Side-chain preferences of a nanobody against an NlpC/P60 family protein

The surface covered by the binder spans one side of a helix, neighbouring strands and their adjoining loops on an NlpC/P60 family protein from the Terrabacteria group. All structures here are computed, and every effect on binding is a judgement drawn from a model's assessment of the interface, not a measurement.

Target sequence: MNVQETTNSQVSFSSKGAAIYQAALSQVGAIQDCTMLVTNALKSVGINYHDWPAGYMSLGTIVSASEAQPGDLIYYANGGMGLAHIAVYAGNGKAIHGGWLGNQTVVNSADIGSGAVYIRVK

Starting nanobody: QVQLQESGGGLVQAGGSLRLSCAVSGISISNYDMYWYRQAPGKQRELVAIILDDGITIYADSAKGRFTISRDNTKNTVYLQMDNLKPEDTAVYYCNALNSYGSYWGQGTQVTVSS

Predicted starting complex, target first:
């Protein structure tokens, strides 16, 4: 059961995660806040959702940072200025962030702020 | 005092190649992620390529397989090798240096690809 479930889940995660990642990457350079970045990326997989950063945790399951894959979401309880934040993991310790320095969409460290939770979108 | 100066643009026929350079002064690029963007008239600025401070590269779909970003930290310069150019690559190309504390932009270099 583990092998079949893992195989099916990995294929599903890879497809959905890859689409979310590519949609987020295509937005790099856009002026938008962090939630708009993620909302627009989720449209690529048929999810129409917009909320405060903590709400995005309801869209999937928690995965460890070591198991995180490009396209997983990262919720931060504190994004570095005492405010919650949401980003898209880009792999290799990097993430795609909206709301960066004057609302820019950028690639930067995934290891910012505190309280990071990685979410595999279902 | 920070300056990013793009060069290497110009007119080229479709299928040709150009190499863009971004010479940087006032900061060390070793501490920055370096970006190339482009903007055609009347369109939004769009990402072309990124080279991170650790050397990892990321490409927009439009650039994959044709463009190569590289950095030479000892010359404080970032490059964009553009091969198999198409008319839709016509744009002003901008260099950008970004880290956690700041963002710096060049003034751009024009690339025009004729059919």
């Amino acid at each position: 059961m583990n092998v079949q479930e893992t195989t099916n889940s990995q294929v599903s995660f890879s497809s959905k995660g890859a689409a979310i990642y590519q949609a987020a990457l295509s937005q790099v350079g856009a002026i938008q806040d962090c939630t708009m970045l993620v909302t627009n990326a989720l449209k690529s997989v048929g999810i129409n959702y917009h909320d405060w950063p903590a709400g995005y945790m309801s869209l999937g399951t928690i995965v460890s940072a070591s198991e995180a894959q490009p396209g997983d979401l990262i919720y931060y309880a504190n994004g570095g200025m005492g405010l919650a934040h949401i980003a898209v993991y880009a792999g290799n310790g990097k993430a795609i962030h909206g709301g960066w320095l004057g609302n820019q969409t950028v690639v930067n460290s995934a290891d910012i702020g505190s309280g990071a939770v990685y979410i595999r979108v279902k | 005092q920070v300056q990013l100066q793009e060069s290497g643009g110009g007119l080229v026929q479709a299928g040709g190649s150009l190499r863009l350079s971004c010479a940087v002064s006032g900061i060390s690029i070793s501490n920055y992620d370096m970006y190339w963007y482009r903007q055609a008239p009347g369109k939004q600025r769009e990402l072309v390529a990124i080279i991170l401070d650790d050397g990892i590269t990321i490409y927009a779909d439009s650039a994959k397989g044709r463009f190569t970003i590289s950095r030479d930290n000892t010359k404080n310069t970032v490059y964009l090798q553009m091969d198999n150019l198409k008319p839709e690559d016509t744009a002003v190309y901008y260099c950008n240096a970004l880290n956690s504390y700041g963002s710096y932009w060049g003034q751009g270099t024009q690339v025009t690809v004729s059919s």

Numbering runs sequentially along each chain, with no antibody scheme. Each step makes one or more replacements in the baseline, the best design so far, which is initially the starting nanobody.

The first step combines L52W in CDR2 with Y101F in CDR3, and predicted affinity is lower. Neither the baseline nor the variant is placed reliably on the target, so contacts cannot explain the loss.

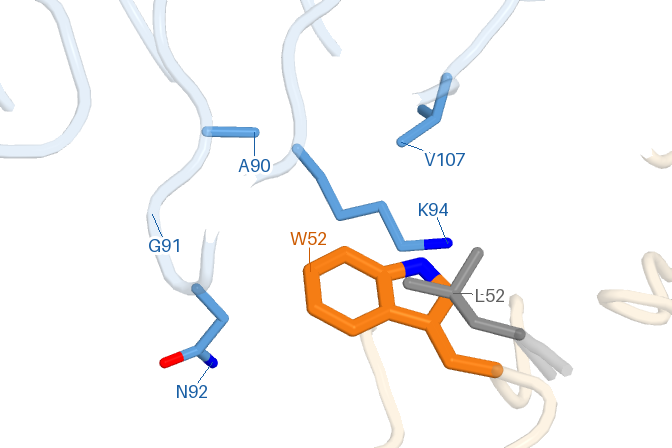
L52W near target A90, N92, K94 and V107, with the old side chain gray, the new one orange and target residues blue. Here and below, any dashes link polar atoms that lie close in one sampled model; the text counts only contacts that most of the models share.

Y35F in CDR1 lowers predicted affinity. It removes a hydroxyl and keeps the ring, but with the binding position still uncertain, no particular interaction can be blamed.

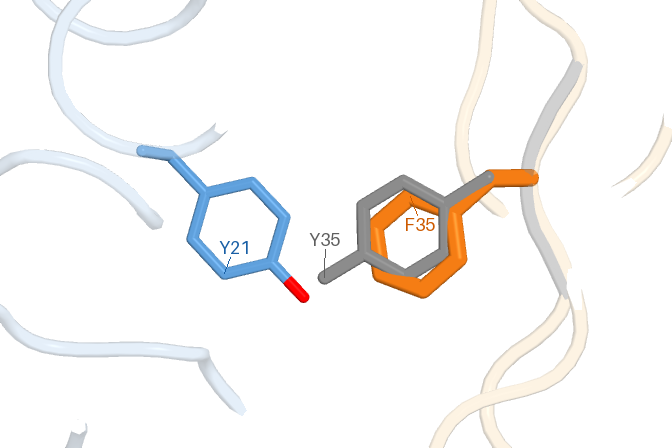
Y35F beside target Y21, with the old binder laid onto the new pose.

With L52F, predicted affinity is far higher. The leucine design had no settled position, whereas the phenylalanine rests against target K94 and V107. A flat ring plausibly suits the nonpolar surface formed by the valine and the lysine's hydrocarbon stem. This design becomes the baseline.

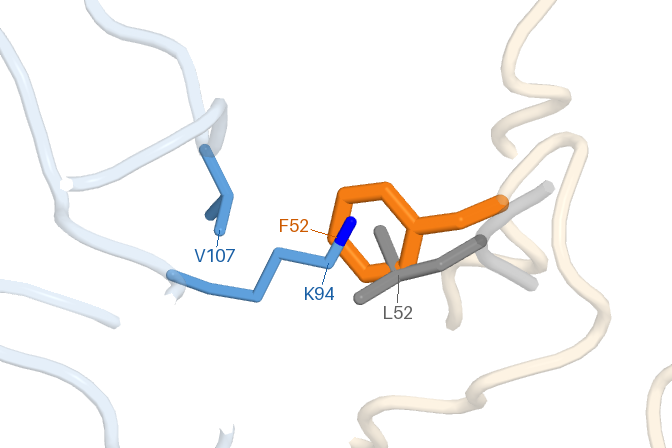
L52F with target K94 and V107.

The CDR2 pair D54Y and Y59V gives far lower predicted affinity. Binder D54 had formed a salt bridge with target K94, while Y59 only grazed target L25. The variant has no dependable placement. Losing the charge pair is a likely contributor, although the two replacements are not separated.

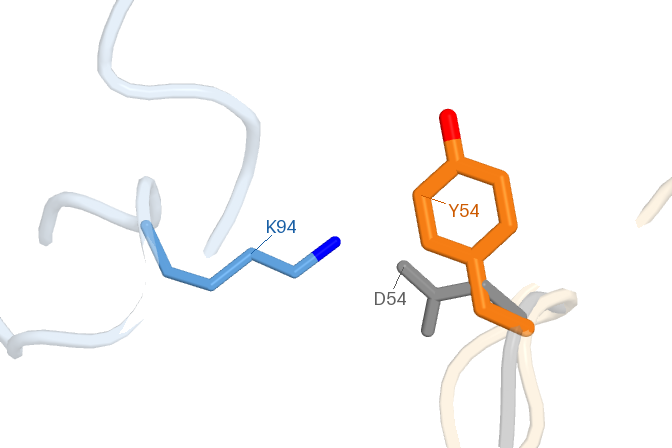
D54Y and target K94, with the variant laid onto the earlier pose.

Predicted affinity is far lower after F52I. The ring's contacts with target K94 and V107 give way to an uncertain arrangement. Isoleucine is also hydrophobic, so shape and reach seem to matter beyond nonpolar character.

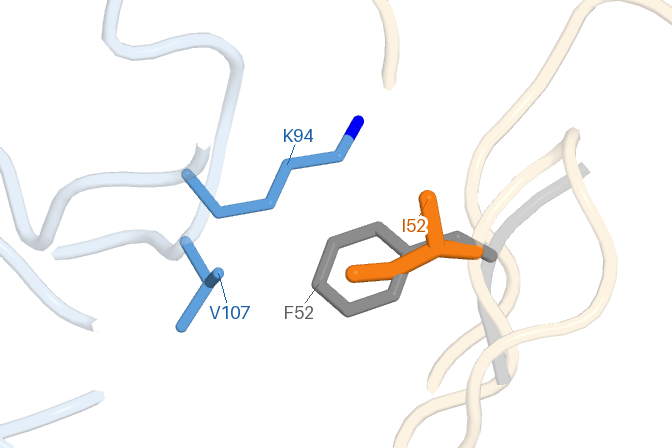
F52I with target K94 and V107.

Y59Q together with L98S leaves predicted affinity far lower, and the complex is no longer well defined. Binder Y59 was marginal to target L25, but L98 in CDR3 lay against target V106. A small polar serine would cover that valine poorly, though either replacement may contribute.

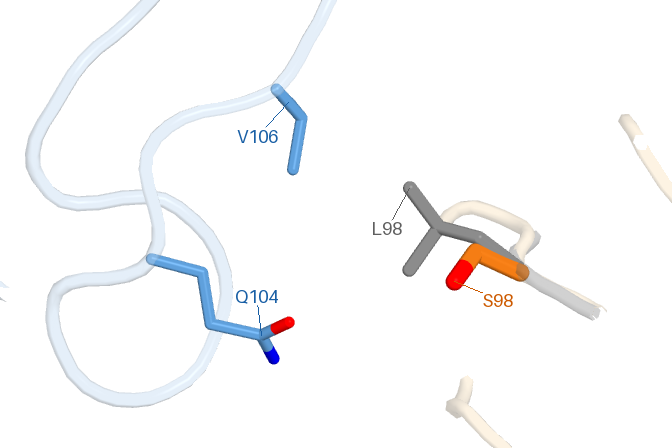
L98S near target Q104 and V106, with the variant laid onto the earlier pose.

The next step pairs Y35D with I58T, and predicted affinity is far lower. Binder Y35 had leaned on target V28 and hydrogen-bonded to the backbone of V107, while I58 met target L25. Both new side chains are smaller and more polar, which probably suits these hydrophobic partners badly. No reliable placement remains.

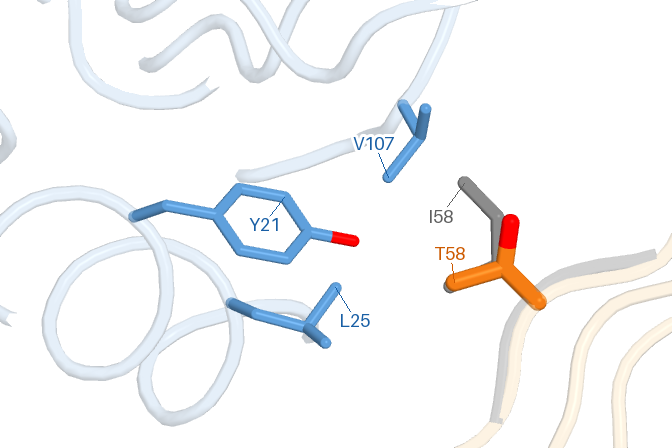
I58T near target Y21, L25 and V107, with the variant laid onto the earlier pose.

F52V yields far lower predicted affinity, and the model cannot settle the binder. Valine presumably fails to span target K94 and V107 as the ring does. Leucine, isoleucine and valine have now all fallen short of phenylalanine here.

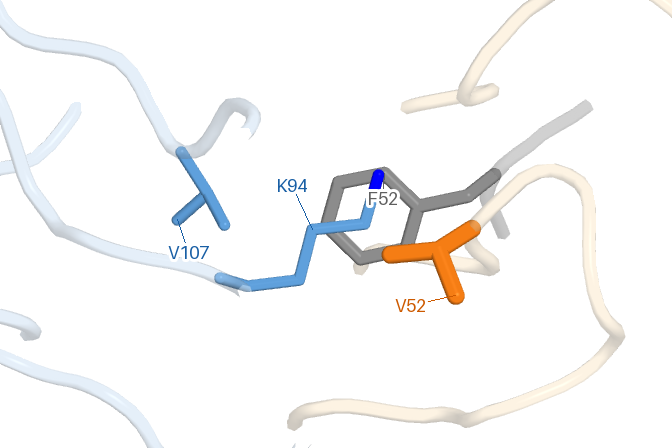
F52V with target K94 and V107.

For I50D with I56Y, predicted affinity is far lower and the binding position unresolved. These CDR2 isoleucines had contacted target V107 and K94, respectively. Burying a carboxylate beside the valine could be costly, but the tyrosine's share is unknown.

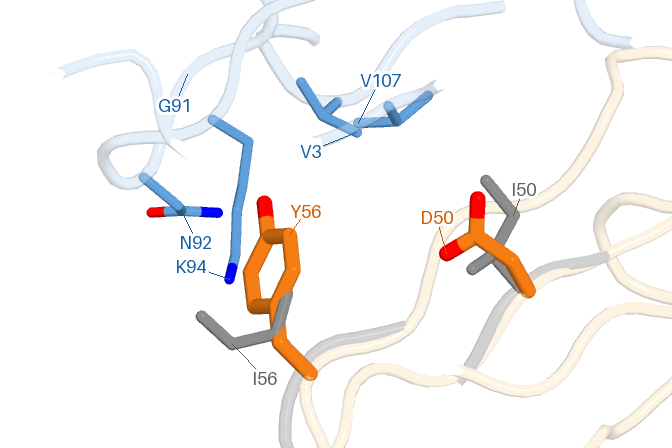
I50D and I56Y near target N92, K94 and V107, with the variant laid onto the earlier pose.

I56F leaves predicted affinity about the same. The isoleucine lay along target K94, whereas the ring meets target N92, apparently trading one contact for a comparable one. The baseline keeps isoleucine.

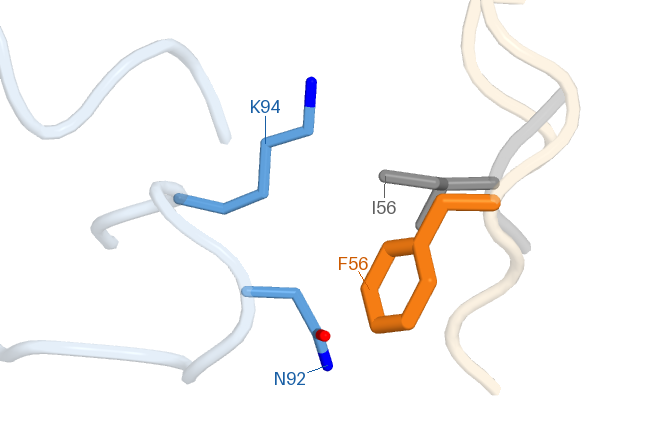
I56F with target N92 and K94.

Predicted affinity is essentially unchanged by L98I. The side chain's contact shifts from target V106 to L101, and binder R45 gains a hydrogen bond to the backbone of target G29. Either hydrophobic isomer seems to find a partner here, and leucine is retained.

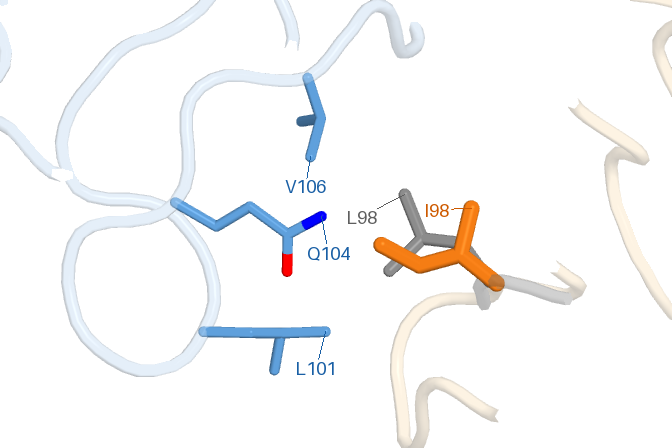
L98I with target L101, Q104 and V106.

Together, I56D and G102S give higher predicted affinity. Binder position 56 exchanges nonpolar contact with target K94 for a salt bridge, joining D54 at that lysine. In CDR3, the serine only brushes target L101, as the glycine did. The charge pairing is chemically reasonable, but neither replacement can take sole credit. Both enter the baseline.

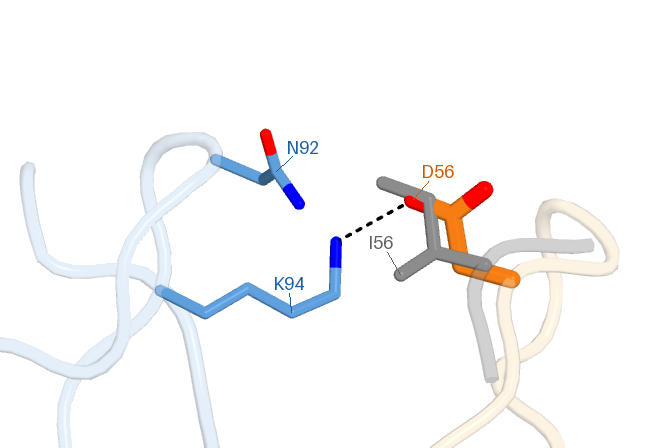
I56D with target N92 and K94.

After D33N in CDR1, predicted affinity is higher. Aspartate and asparagine alike make only faint contact with target V107 and N108, but the backbone of binder N99 gains a hydrogen bond to target W100. Removing a charge may let the neighbouring loops settle more favorably. The replacement is carried forward.

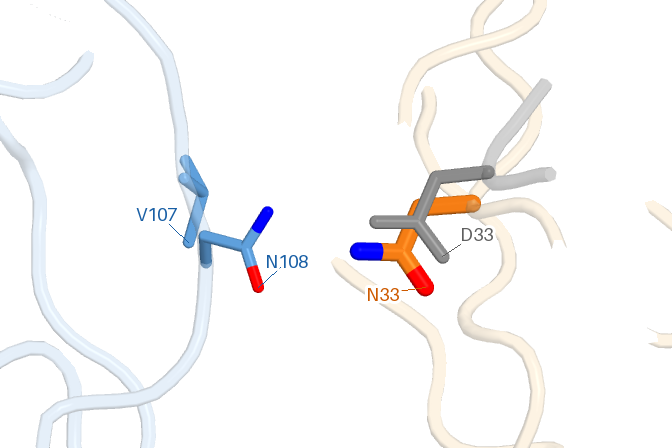
D33N with target V107 and N108.

Reversing an earlier replacement with D56I makes little difference to predicted affinity. The salt bridge to target K94 is lost, and the isoleucine lies against target N92. That bridge therefore appears dispensable here, which cautions against crediting it with the earlier gain. Aspartate stays in the baseline.

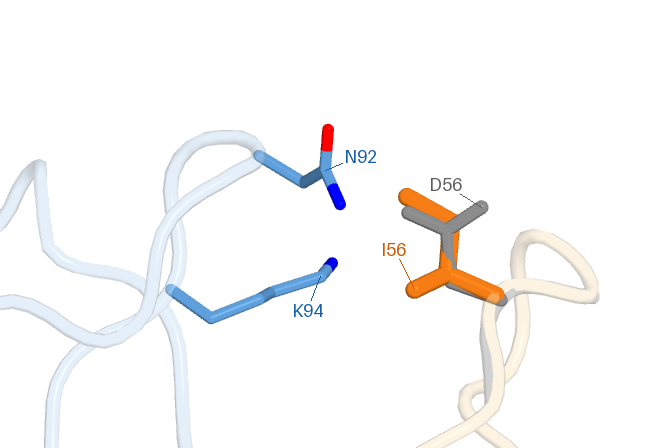
D56I with target N92 and K94.

Y32W in CDR1 has no appreciable effect on predicted affinity. Neither ring makes lasting contact with the target, so the added bulk probably has nothing to engage. Tyrosine is kept.

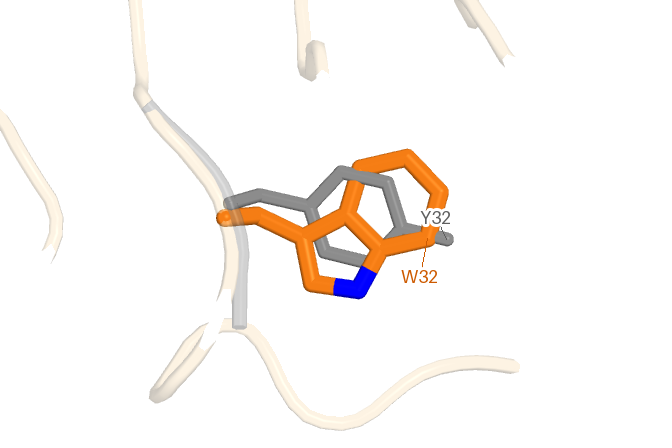
Y32W, with no target residue close enough to be drawn.

Predicted affinity is lower with N99R in CDR3. The backbone hydrogen bond from position 99 to target W100 gives way to a glancing contact. Binder S100 now bonds to that tryptophan through its backbone, and binder Y101 settles against target L101. The long, charged arginine seems to rearrange the loop, and the new contacts do not compensate.

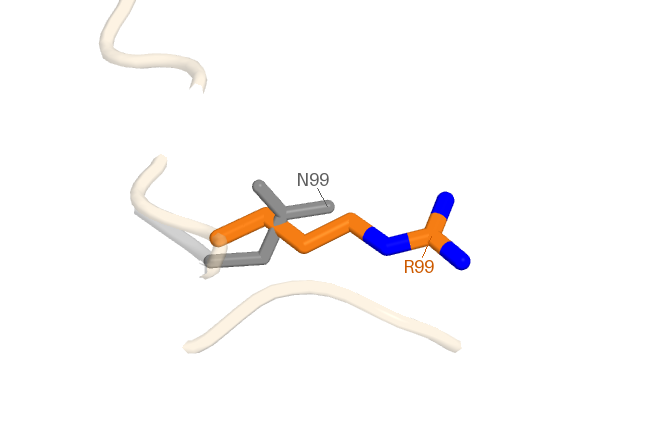
N99R, with no target residue close enough to be drawn.

D54S results in lower predicted affinity. Serine makes no persistent target contact where aspartate formed a salt bridge with target K94. This single replacement supports a role for the charge at position 54, even with binder D56 present.

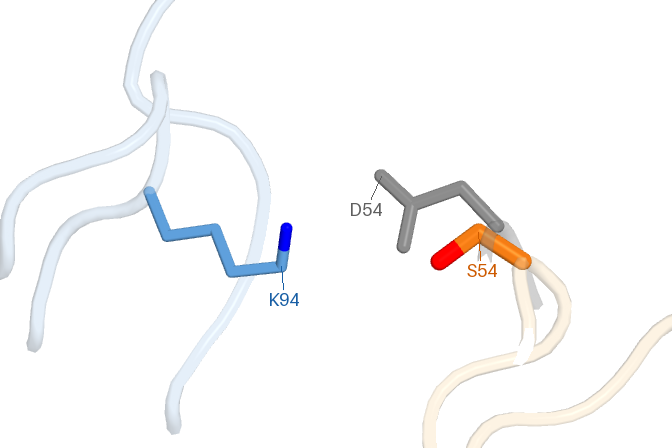
D54S with target K94.

Combining Y32W with Y101F leaves predicted affinity roughly level. Binder position 32 remains clear of the target, and either ring at position 101 only skims target L101. Since Y32W alone was neutral, the hydroxyl of Y101 appears to add little. Neither replacement is kept.

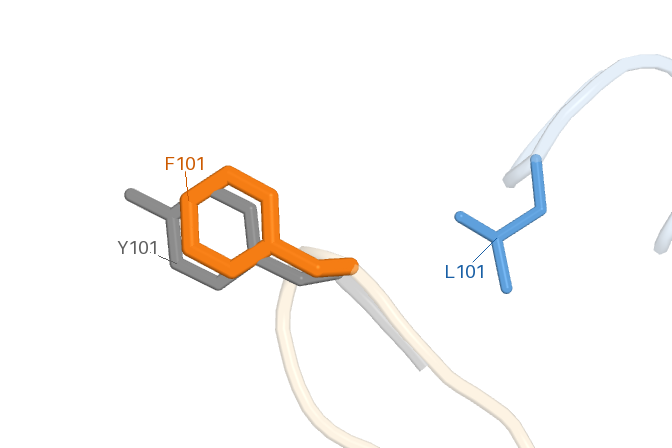
Y101F and target L101, with the old binder laid onto the new pose.

The best design overall carries D33N, L52F, I56D and G102S. Its predicted affinity is far higher than that of the starting nanobody, although the modelled interface is only moderately confident.

Final nanobody: QVQLQESGGGLVQAGGSLRLSCAVSGISISNYNMYWYRQAPGKQRELVAIIFDDGDTIYADSAKGRFTISRDNTKNTVYLQMDNLKPEDTAVYYCNALNSYSSYWGQGTQVTVSS

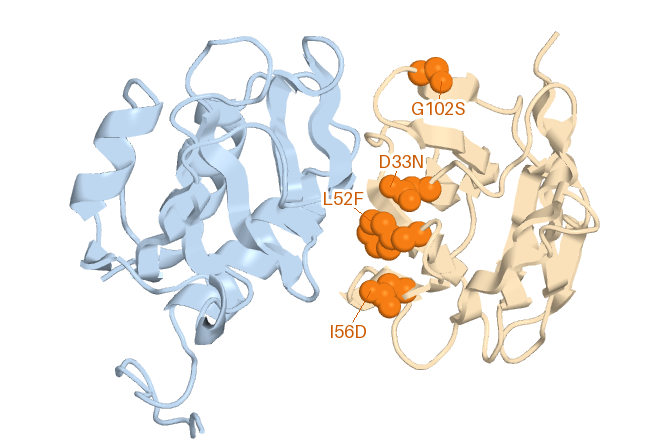
The whole final complex, with the target pale blue, the binder pale orange and side chains that differ from the start as orange spheres.

The predictions favor a largely hydrophobic binder face with a well-placed negative charge. The clearest preferences are phenylalanine at binder position 52, against target K94 and V107, and aspartate at 54, paired with the same lysine. Around them, binder I50 covers target V107, I58 covers L25, and Y35 meets V28 while hydrogen-bonding to the V107 backbone. The support for these residues comes from paired replacements or uncertain structures. Framework residues Y37 and L47, never varied, extend the cover over target L25, V28 and G29.

In CDR3, leucine or isoleucine suits position 98, where the final leucine meets target W100 and V106, and asparagine at 99 is preferred to arginine, with its backbone bonded to target W100. Neutral asparagine is favored over aspartate at binder position 33, while positions 32, 56 and 101 allow some latitude. The predictions argue against aliphatic side chains at 52, loss of the charge at 54 and, more tentatively, small polar or acidic residues at 35, 50, 58 and 98.